# A nanobody against PadR: reading the interface

The surface in question runs across helices, strands and loops of PadR, a PadR family transcriptional regulator from Sphingobacteriaceae. It mixes aromatic and aliphatic side chains with charged ones.

Target sequence: MEELLKNWQVQINKGFYPYIILKSLISRKQYGYSLIVSINDQMGLNVSEGTIYPILIRLNEIGLINSEWVERKSGIPRKYYELSENGMKTIEHMEFLIEGYVKQMKQIS

Starting nanobody (VHH): QVQLQESGGGLVQAGGSLRLSCAASGSTFGILAMGWYRQAPGKQREFVAISDITDTLVAGSVKGRFTISRDNAKNTVYLQMNSLEPEDTAVYYCNVEIGGQDYWGQGTQVTVSA

Predicted complex (target, then binder):
Amino acid sequence: MEELLKNWQVQINKGFYPYIILKSLISRKQYGYSLIVSINDQMGLNVSEGTIYPILIRLNEIGLINSEWVERKSGIPRKYYELSENGMKTIEHMEFLIEGYVKQMKQIS
Amino acid sequence: QVQLQESGGGLVQAGGSLRLSCAASGSTFGILAMGWYRQAPGKQREFVAISDITDTLVAGSVKGRFTISRDNAKNTVYLQMNSLEPEDTAVYYCNVEIGGQDYWGQGTQVTVSA
Repeated sequence: MEELLKNWQVQINKGFYPYIILKSLISRKQYGYSLIVSINDQMGLNVSEGTIYPILIRLNEIGLINSEWVERKSGIPRKYYELSENGMKTIEHMEFLIEGYVKQMKQIS
Repeated sequence: QVQLQESGGGLVQAGGSLRLSCAASGSTFGILAMGWYRQAPGKQREFVAISDITDTLVAGSVKGRFTISRDNAKNTVYLQMNSLEPEDTAVYYCNVEIGGQDYWGQGTQVTVSA
């Protein structure tokens, strides 16, 4: 019982990470580590770079986010991510799908 | 905990080449970024090159002469330095980012003689 629910929750989270990443970029652009910290704090999760970075790469490849190296006065450049116009539209579509899916599942008898 | 092992420095004549290596150990998680900085006597430490898992950035002052690469299986970053000039003489430091924290190597001396 407990092992099933833990494994199921892991699978649910994997399905939502693209959406969670896009949502986390609405308010401001972020570099990779700050994004991971933001997700973990807001969602009560403990995700790692190994989980998040492959998804960032994929979202960038399909044009939902953009990235750039930003030089800082401290001397250490960081790679920042931000939503594209298509990324913002995709969040809206994802929210529609999520809400609809939950409604449909509750009607199963 | 995290340990960095730098190598490859030394004395070389102008126009020559060197390859620096930095191997990171002591972490079970992936390394987000690996890079190289240098500090010449009496100057501030300056950025040379950095690599994350997908892309690289090289400082304009060494672009076309220095190339950064990494071997993720060995947690090792390399700096290939070609067409070296006396102005490249400095202590070269490895930098790695793990968990939002920067770790620095002890430095390796590169000396380019005229």

Numbering is sequential along each chain and follows no antibody scheme. On the target, helices supply Gly32, Tyr33, Ile36, Glu49, Tyr53 and Ile57. Strands supply Trp69, Arg78, Lys79 and Tyr81, and loops add Tyr31, Gly75, Ile76 and Pro77.

All structures and binding effects here are inferred by computation, and none has been observed. Each candidate changes the nanobody and is compared with the baseline, the best design so far. The first baseline is the starting sequence, which the model cannot place on PadR with confidence.

## The CDR2 and CDR3 loops

The first candidate pairs D52W in CDR2 with G100A in CDR3, and the model finds it less likely to bind. A small acid becomes a bulky aromatic, and a flexible glycine gains a methyl group. Neither design has a dependable placement, so contacts cannot explain the result.

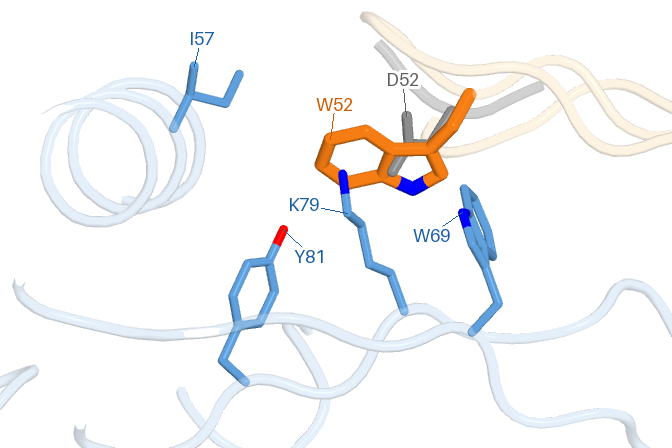
D52W near target Ile57, Trp69, Lys79 and Tyr81, with the old side chain gray, the new one orange and target residues blue. In every panel, a dashed line is a polar contact in that particular model; only those that persist from model to model count as bonds in the text.

The next combines D55W and L57M in CDR2 with G100R and D102N in CDR3. It too is less likely to bind, by the model. Two acids disappear and a base arrives, but the pose remains uncertain and no single change can be blamed.

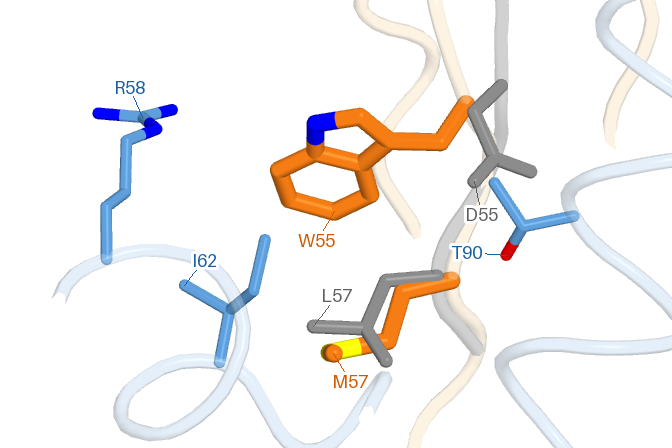
D55W and L57M near target Arg58, Ile62 and Thr90, with the old binder laid onto the new pose.

G99P, in CDR3, lowers the modelled likelihood of binding. Proline restricts the backbone and removes its amide hydrogen, either of which could matter, though there is no reliable structure to check.

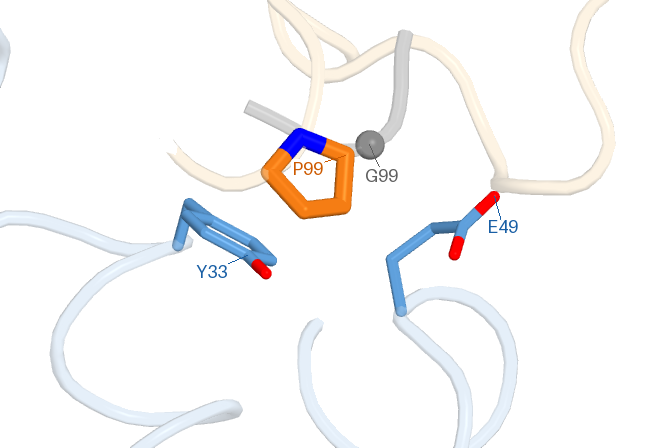
G99P with target Tyr33 and Glu49.

With I50Y and D55E, both in CDR2, binding is again predicted to be less likely. One change adds an aromatic ring and the other lengthens an acid. Their effects cannot be separated, and the placement stays unresolved.

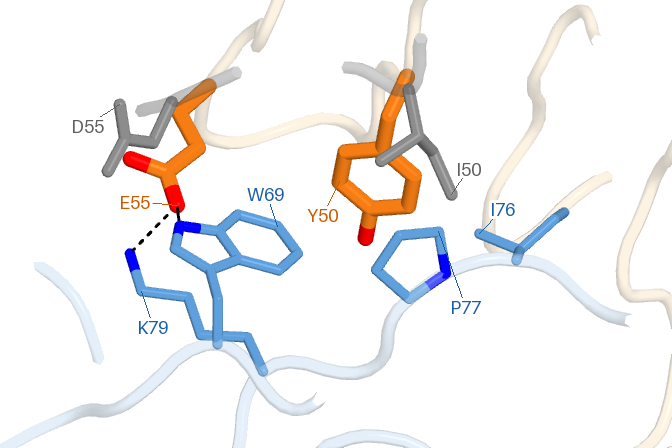
I50Y and D55E with target Trp69, Ile76, Pro77 and Lys79.

E97D in CDR3 leaves the candidate about as likely to bind, by the model. It keeps the charge on a shorter side chain and does not settle the pose. The baseline retains Glu97.

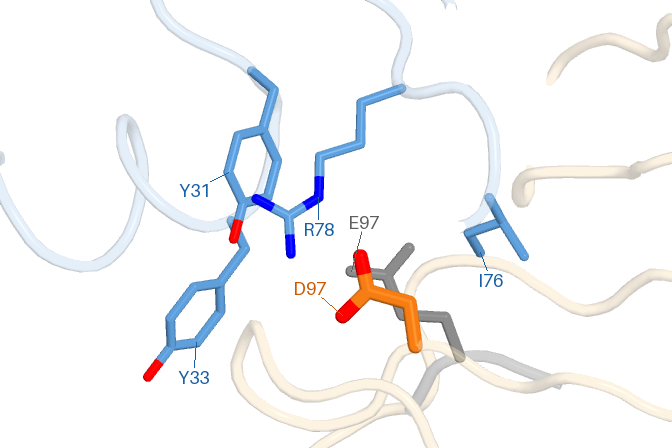
E97D with target Tyr31, Tyr33, Ile76 and Arg78.

I50L alone makes binding less likely in the model. Leucine matches isoleucine in size but branches farther from the backbone. Shape may therefore matter at this CDR2 position, although no trustworthy contacts show how.

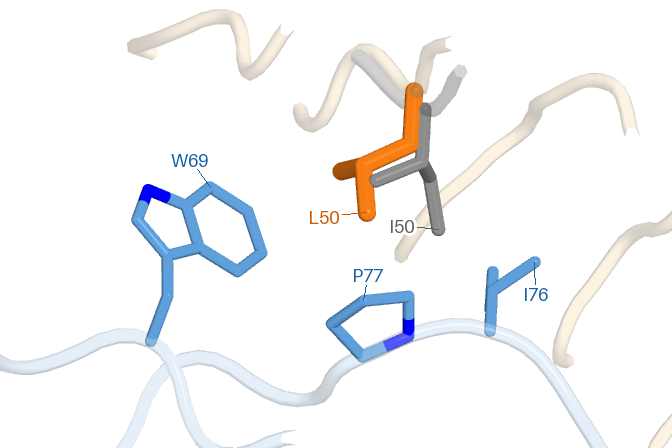
I50L with target Trp69, Ile76 and Pro77.

For L57G, also in CDR2, the model rates binding as less likely. Glycine gives up a hydrophobic side chain and loosens the backbone. The pose is still uncertain, and the starting sequence remains the baseline.

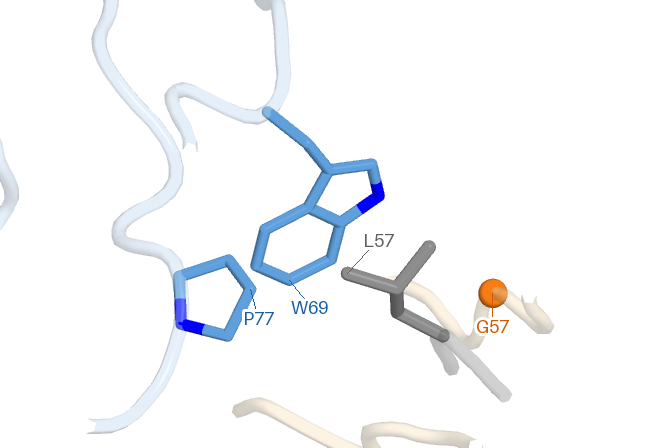
L57G with target Trp69 and Pro77.

The CDR2 change I53L is more likely to bind, by the model. A confident pose now appears, with binder Leu53 resting against target Tyr53. Moving the branch outward may help the side chain meet the aromatic ring, though the earlier design offers no firm structure for comparison. Leu53 enters the baseline.

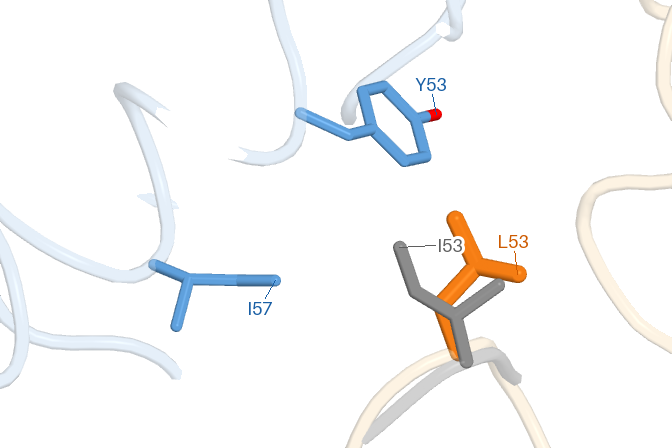
I53L with target Tyr53 and Ile57.

L57N in CDR2, together with N95R in CDR3, makes modelled binding far less likely. In the baseline, binder Leu57 lies against target Trp69 and Pro77, and binder Asn95 against target Ile76. The candidate loses its confident placement. A polar amide and a long, charged arginine may both suit these nonpolar partners poorly, but neither is tested alone.

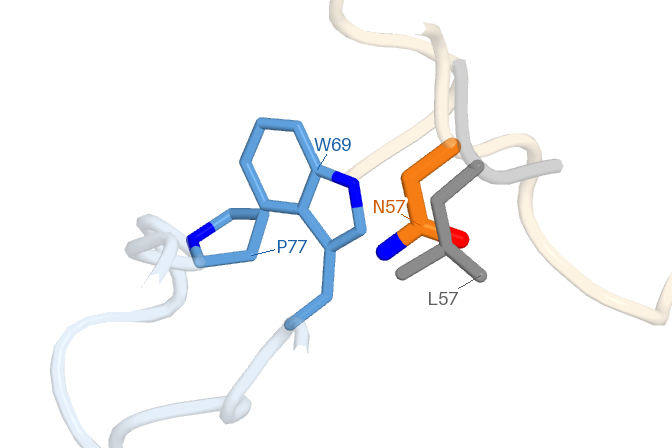
L57N with target Trp69 and Pro77.

## CDR1 and the neighbouring loops

With A33D in CDR1, the candidate is far more likely to bind, by the model. Binder Ala33 has no lasting contact, whereas Asp33 lies against target Arg78 and forms a salt bridge with it. This pairing of opposite charges is the likeliest source of the gain.

The interface also shifts. Binder Leu32, Asp55 and Glu97 gain packing against target Tyr33, Lys79 and Arg78, respectively. Binder Asp52 loses its salt bridge to target Lys79, and hydrogen bonds vanish between binder Tyr37 and the target Gly75 backbone, and between the binder Gly100 backbone and target Arg78. Asp33 is carried forward.

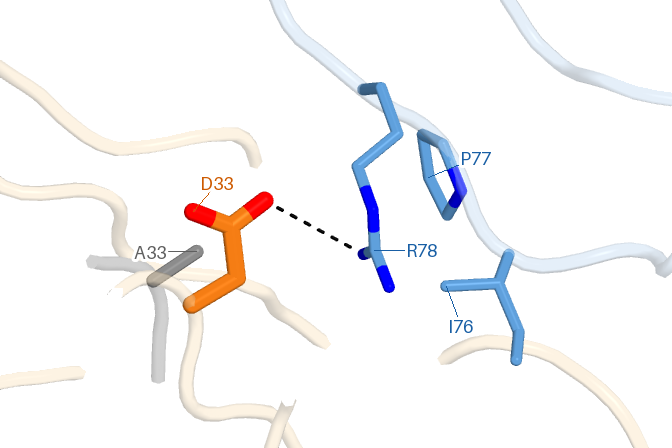
A33D with target Ile76, Pro77 and Arg78.

The next candidate carries I31S and L32R in CDR1, D55Y in CDR2 and N95S in CDR3. The model judges it far less likely to bind and can no longer place it reliably. In the baseline, binder Ile31 and Asn95 only graze target Glu49 and Ile76, respectively. Binder Leu32 nestles against target Tyr33, Glu49 and Tyr53, while binder Asp55 packs against target Trp69 and Lys79, hydrogen-bonding to the first and forming a salt bridge with the second. Putting a charge at 32 and removing one at 55 are thus the stronger suspects, though neither is isolated.

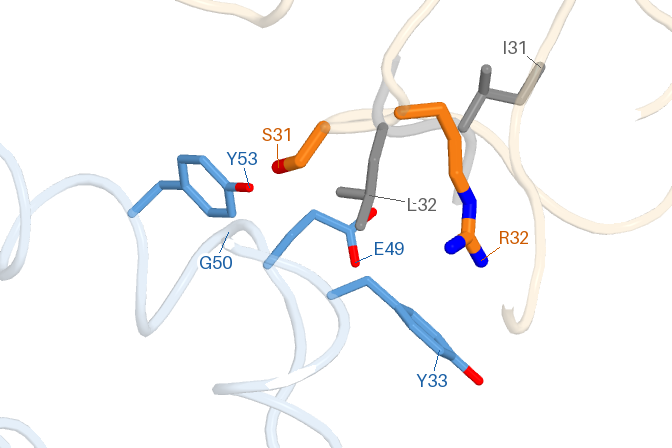
L32R and I31S near target Tyr33, Glu49, Gly50 and Tyr53, with the variant laid onto the earlier design's pose.

L32I in CDR1 with G99R in CDR3 is more likely to bind, by the model. Binder Ile32 keeps leucine's contacts with target Glu49 and Tyr53 but lets go of Tyr33. Binder Arg99 packs against that tyrosine, replacing a hydrogen bond from the Gly99 backbone. Arginine's long chain and flat, charged tip suit an aromatic ring, which may help, although the two changes share the credit.

Elsewhere, binder Asp52 regains its salt bridge to target Lys79, binder Leu53 reaches target Ile57, and binder Asp33 loses its packing on target Arg78 while keeping the salt bridge. Both changes join the baseline.

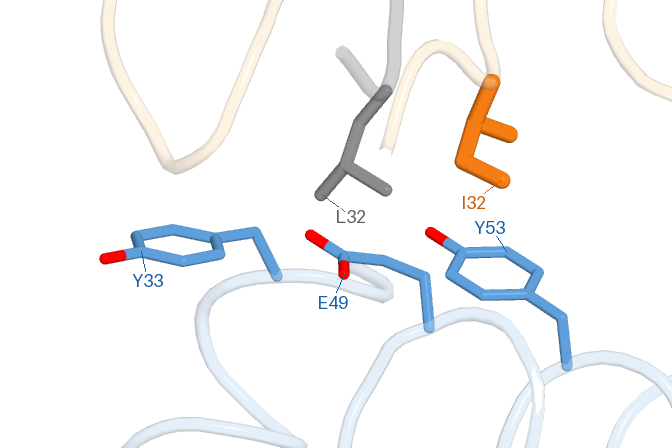
L32I with target Tyr33, Glu49 and Tyr53.

Another candidate combines F29S in CDR1, T54A and T56S in CDR2, and I98R in CDR3, and its modelled likelihood of binding rises. Binder Phe29 brushes target Ser48 and Glu49, and Ser29 brushes only Glu49. Binder Ala54 still packs on target Ile57 but lacks threonine's hydrogen bond to target Lys79. Binder position 56 stays in faint contact with target Trp69, position 98 has no stable partner before or after, and Leu53 slips off target Ile57.

These contacts do not explain the gain. Polar residues may simply suit the largely unengaged positions 29 and 98 better than hydrophobic ones. All four changes are kept.

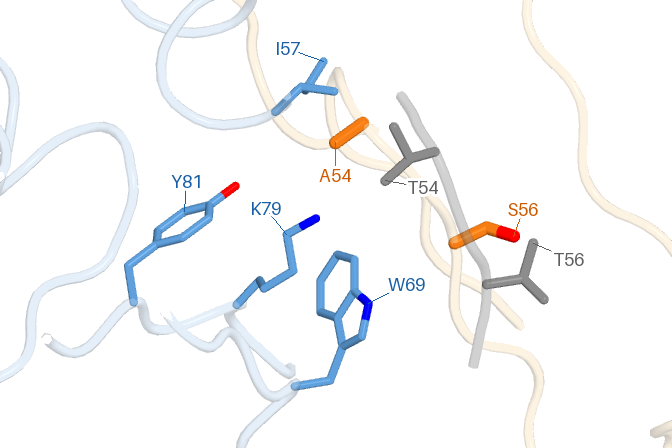
T54A and T56S with target Ile57, Trp69, Lys79 and Tyr81.

## Around target Glu49, Trp69 and Pro77

G30R in CDR1 with I50Y in CDR2 is far less likely to bind, by the model. In the baseline, the backbone of binder Gly30 hydrogen-bonds to target Glu49, and binder Ile50 sits against target Trp69 and Pro77. The candidate has no dependable pose. Arginine might disturb a backbone shape that glycine permits, and tyrosine might crowd the space at 50, but their contributions cannot be told apart.

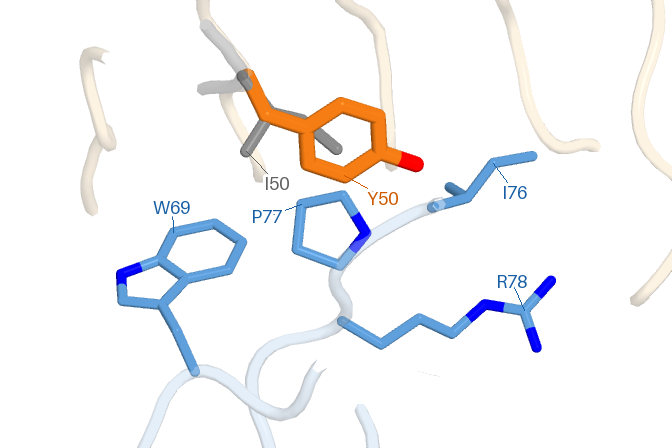
I50Y with target Trp69, Ile76, Pro77 and Arg78.

Pairing I32L in CDR1 with I50L in CDR2 leaves the candidate far less likely to bind in the model. In the current baseline, binder Ile32 touches target Tyr33 again, along with Glu49 and Tyr53, whereas Leu32 keeps only Tyr53. Binder Leu50 retains target Trp69 and Pro77 as partners. The thinner packing at 32 is a plausible cause, yet leucine reached all these partners in an earlier baseline, so its fit seems to depend on its surroundings. I50L was also unfavorable alone and may contribute.

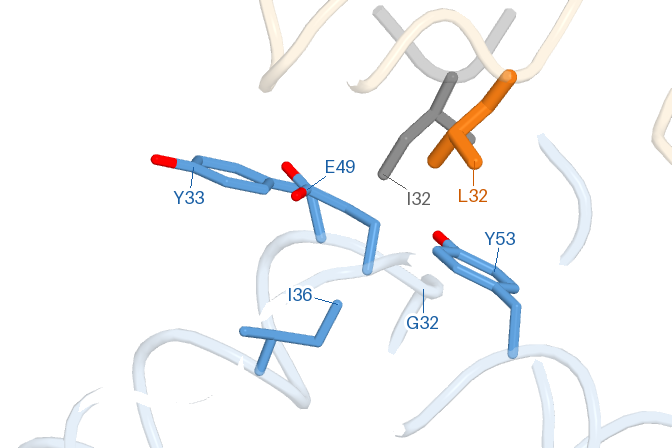
I32L with target Gly32, Tyr33, Ile36, Glu49 and Tyr53.

L57P in CDR2 makes binding less likely, by the model. Binder Leu57 spans target Trp69 and Pro77, while proline reaches only Trp69. Its compact ring is probably too short to cover both, and it also constrains the backbone. The baseline keeps leucine.

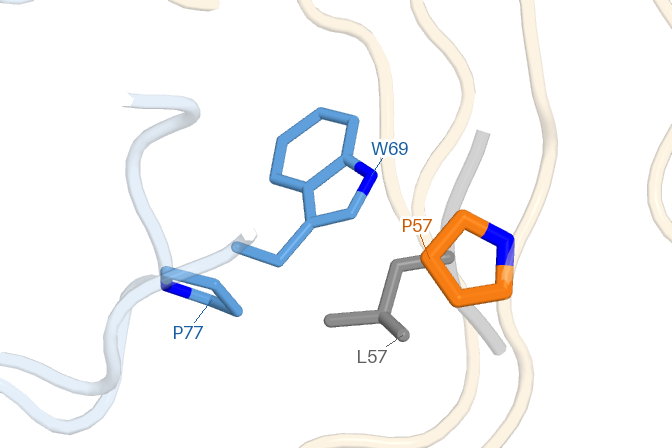
L57P with target Trp69 and Pro77.

## The assembled interface

The best design carries F29S, L32I, A33D, I53L, T54A, T56S, I98R and G99R. By the model, it is far more likely to bind than the starting nanobody, and its interface is confidently predicted.

Final sequence: QVQLQESGGGLVQAGGSLRLSCAASGSTSGIIDMGWYRQAPGKQREFVAISDLADSLVAGSVKGRFTISRDNAKNTVYLQMNSLEPEDTAVYYCNVERRGQDYWGQGTQVTVSA

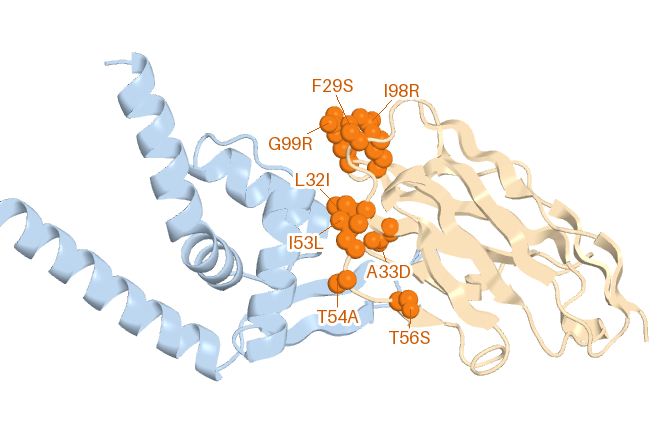
The final complex, with the target pale blue, the binder pale orange and side chains that differ from the start shown as orange spheres.

## What this surface asks of a binder

The predictions favor acids facing the target's basic strand residues. Binder Asp33 and Asp102 form salt bridges with target Arg78, and Glu97 packs against it. Binder Asp52 and Asp55 pair with target Lys79 and also contact Trp69. Asp33 has the clearest support, because it was introduced alone.

On the helices, the predictions favor aliphatic side chains of the right shape: binder Ile32 and Leu53 against target Tyr53 and Glu49, and Ala54 against target Ile57. Binder Arg99 joins Ile32 at target Tyr33, and the Gly30 backbone hydrogen-bonds to target Glu49.

Target Trp69 and Pro77 are best served in these models by binder Ile50 and Leu57, since every candidate replacing either fares worse. The framework contributes too, with binder Phe47 on target Pro77, and Tyr37 and Trp104 on target Ile76.

The predictions argue against leucine at binder position 50 and against glycine or proline at 57. Less directly, because these changes came in groups, they discourage aromatics at 50, 52 or 55, arginine at 30, 32 or 95, and asparagine at 57.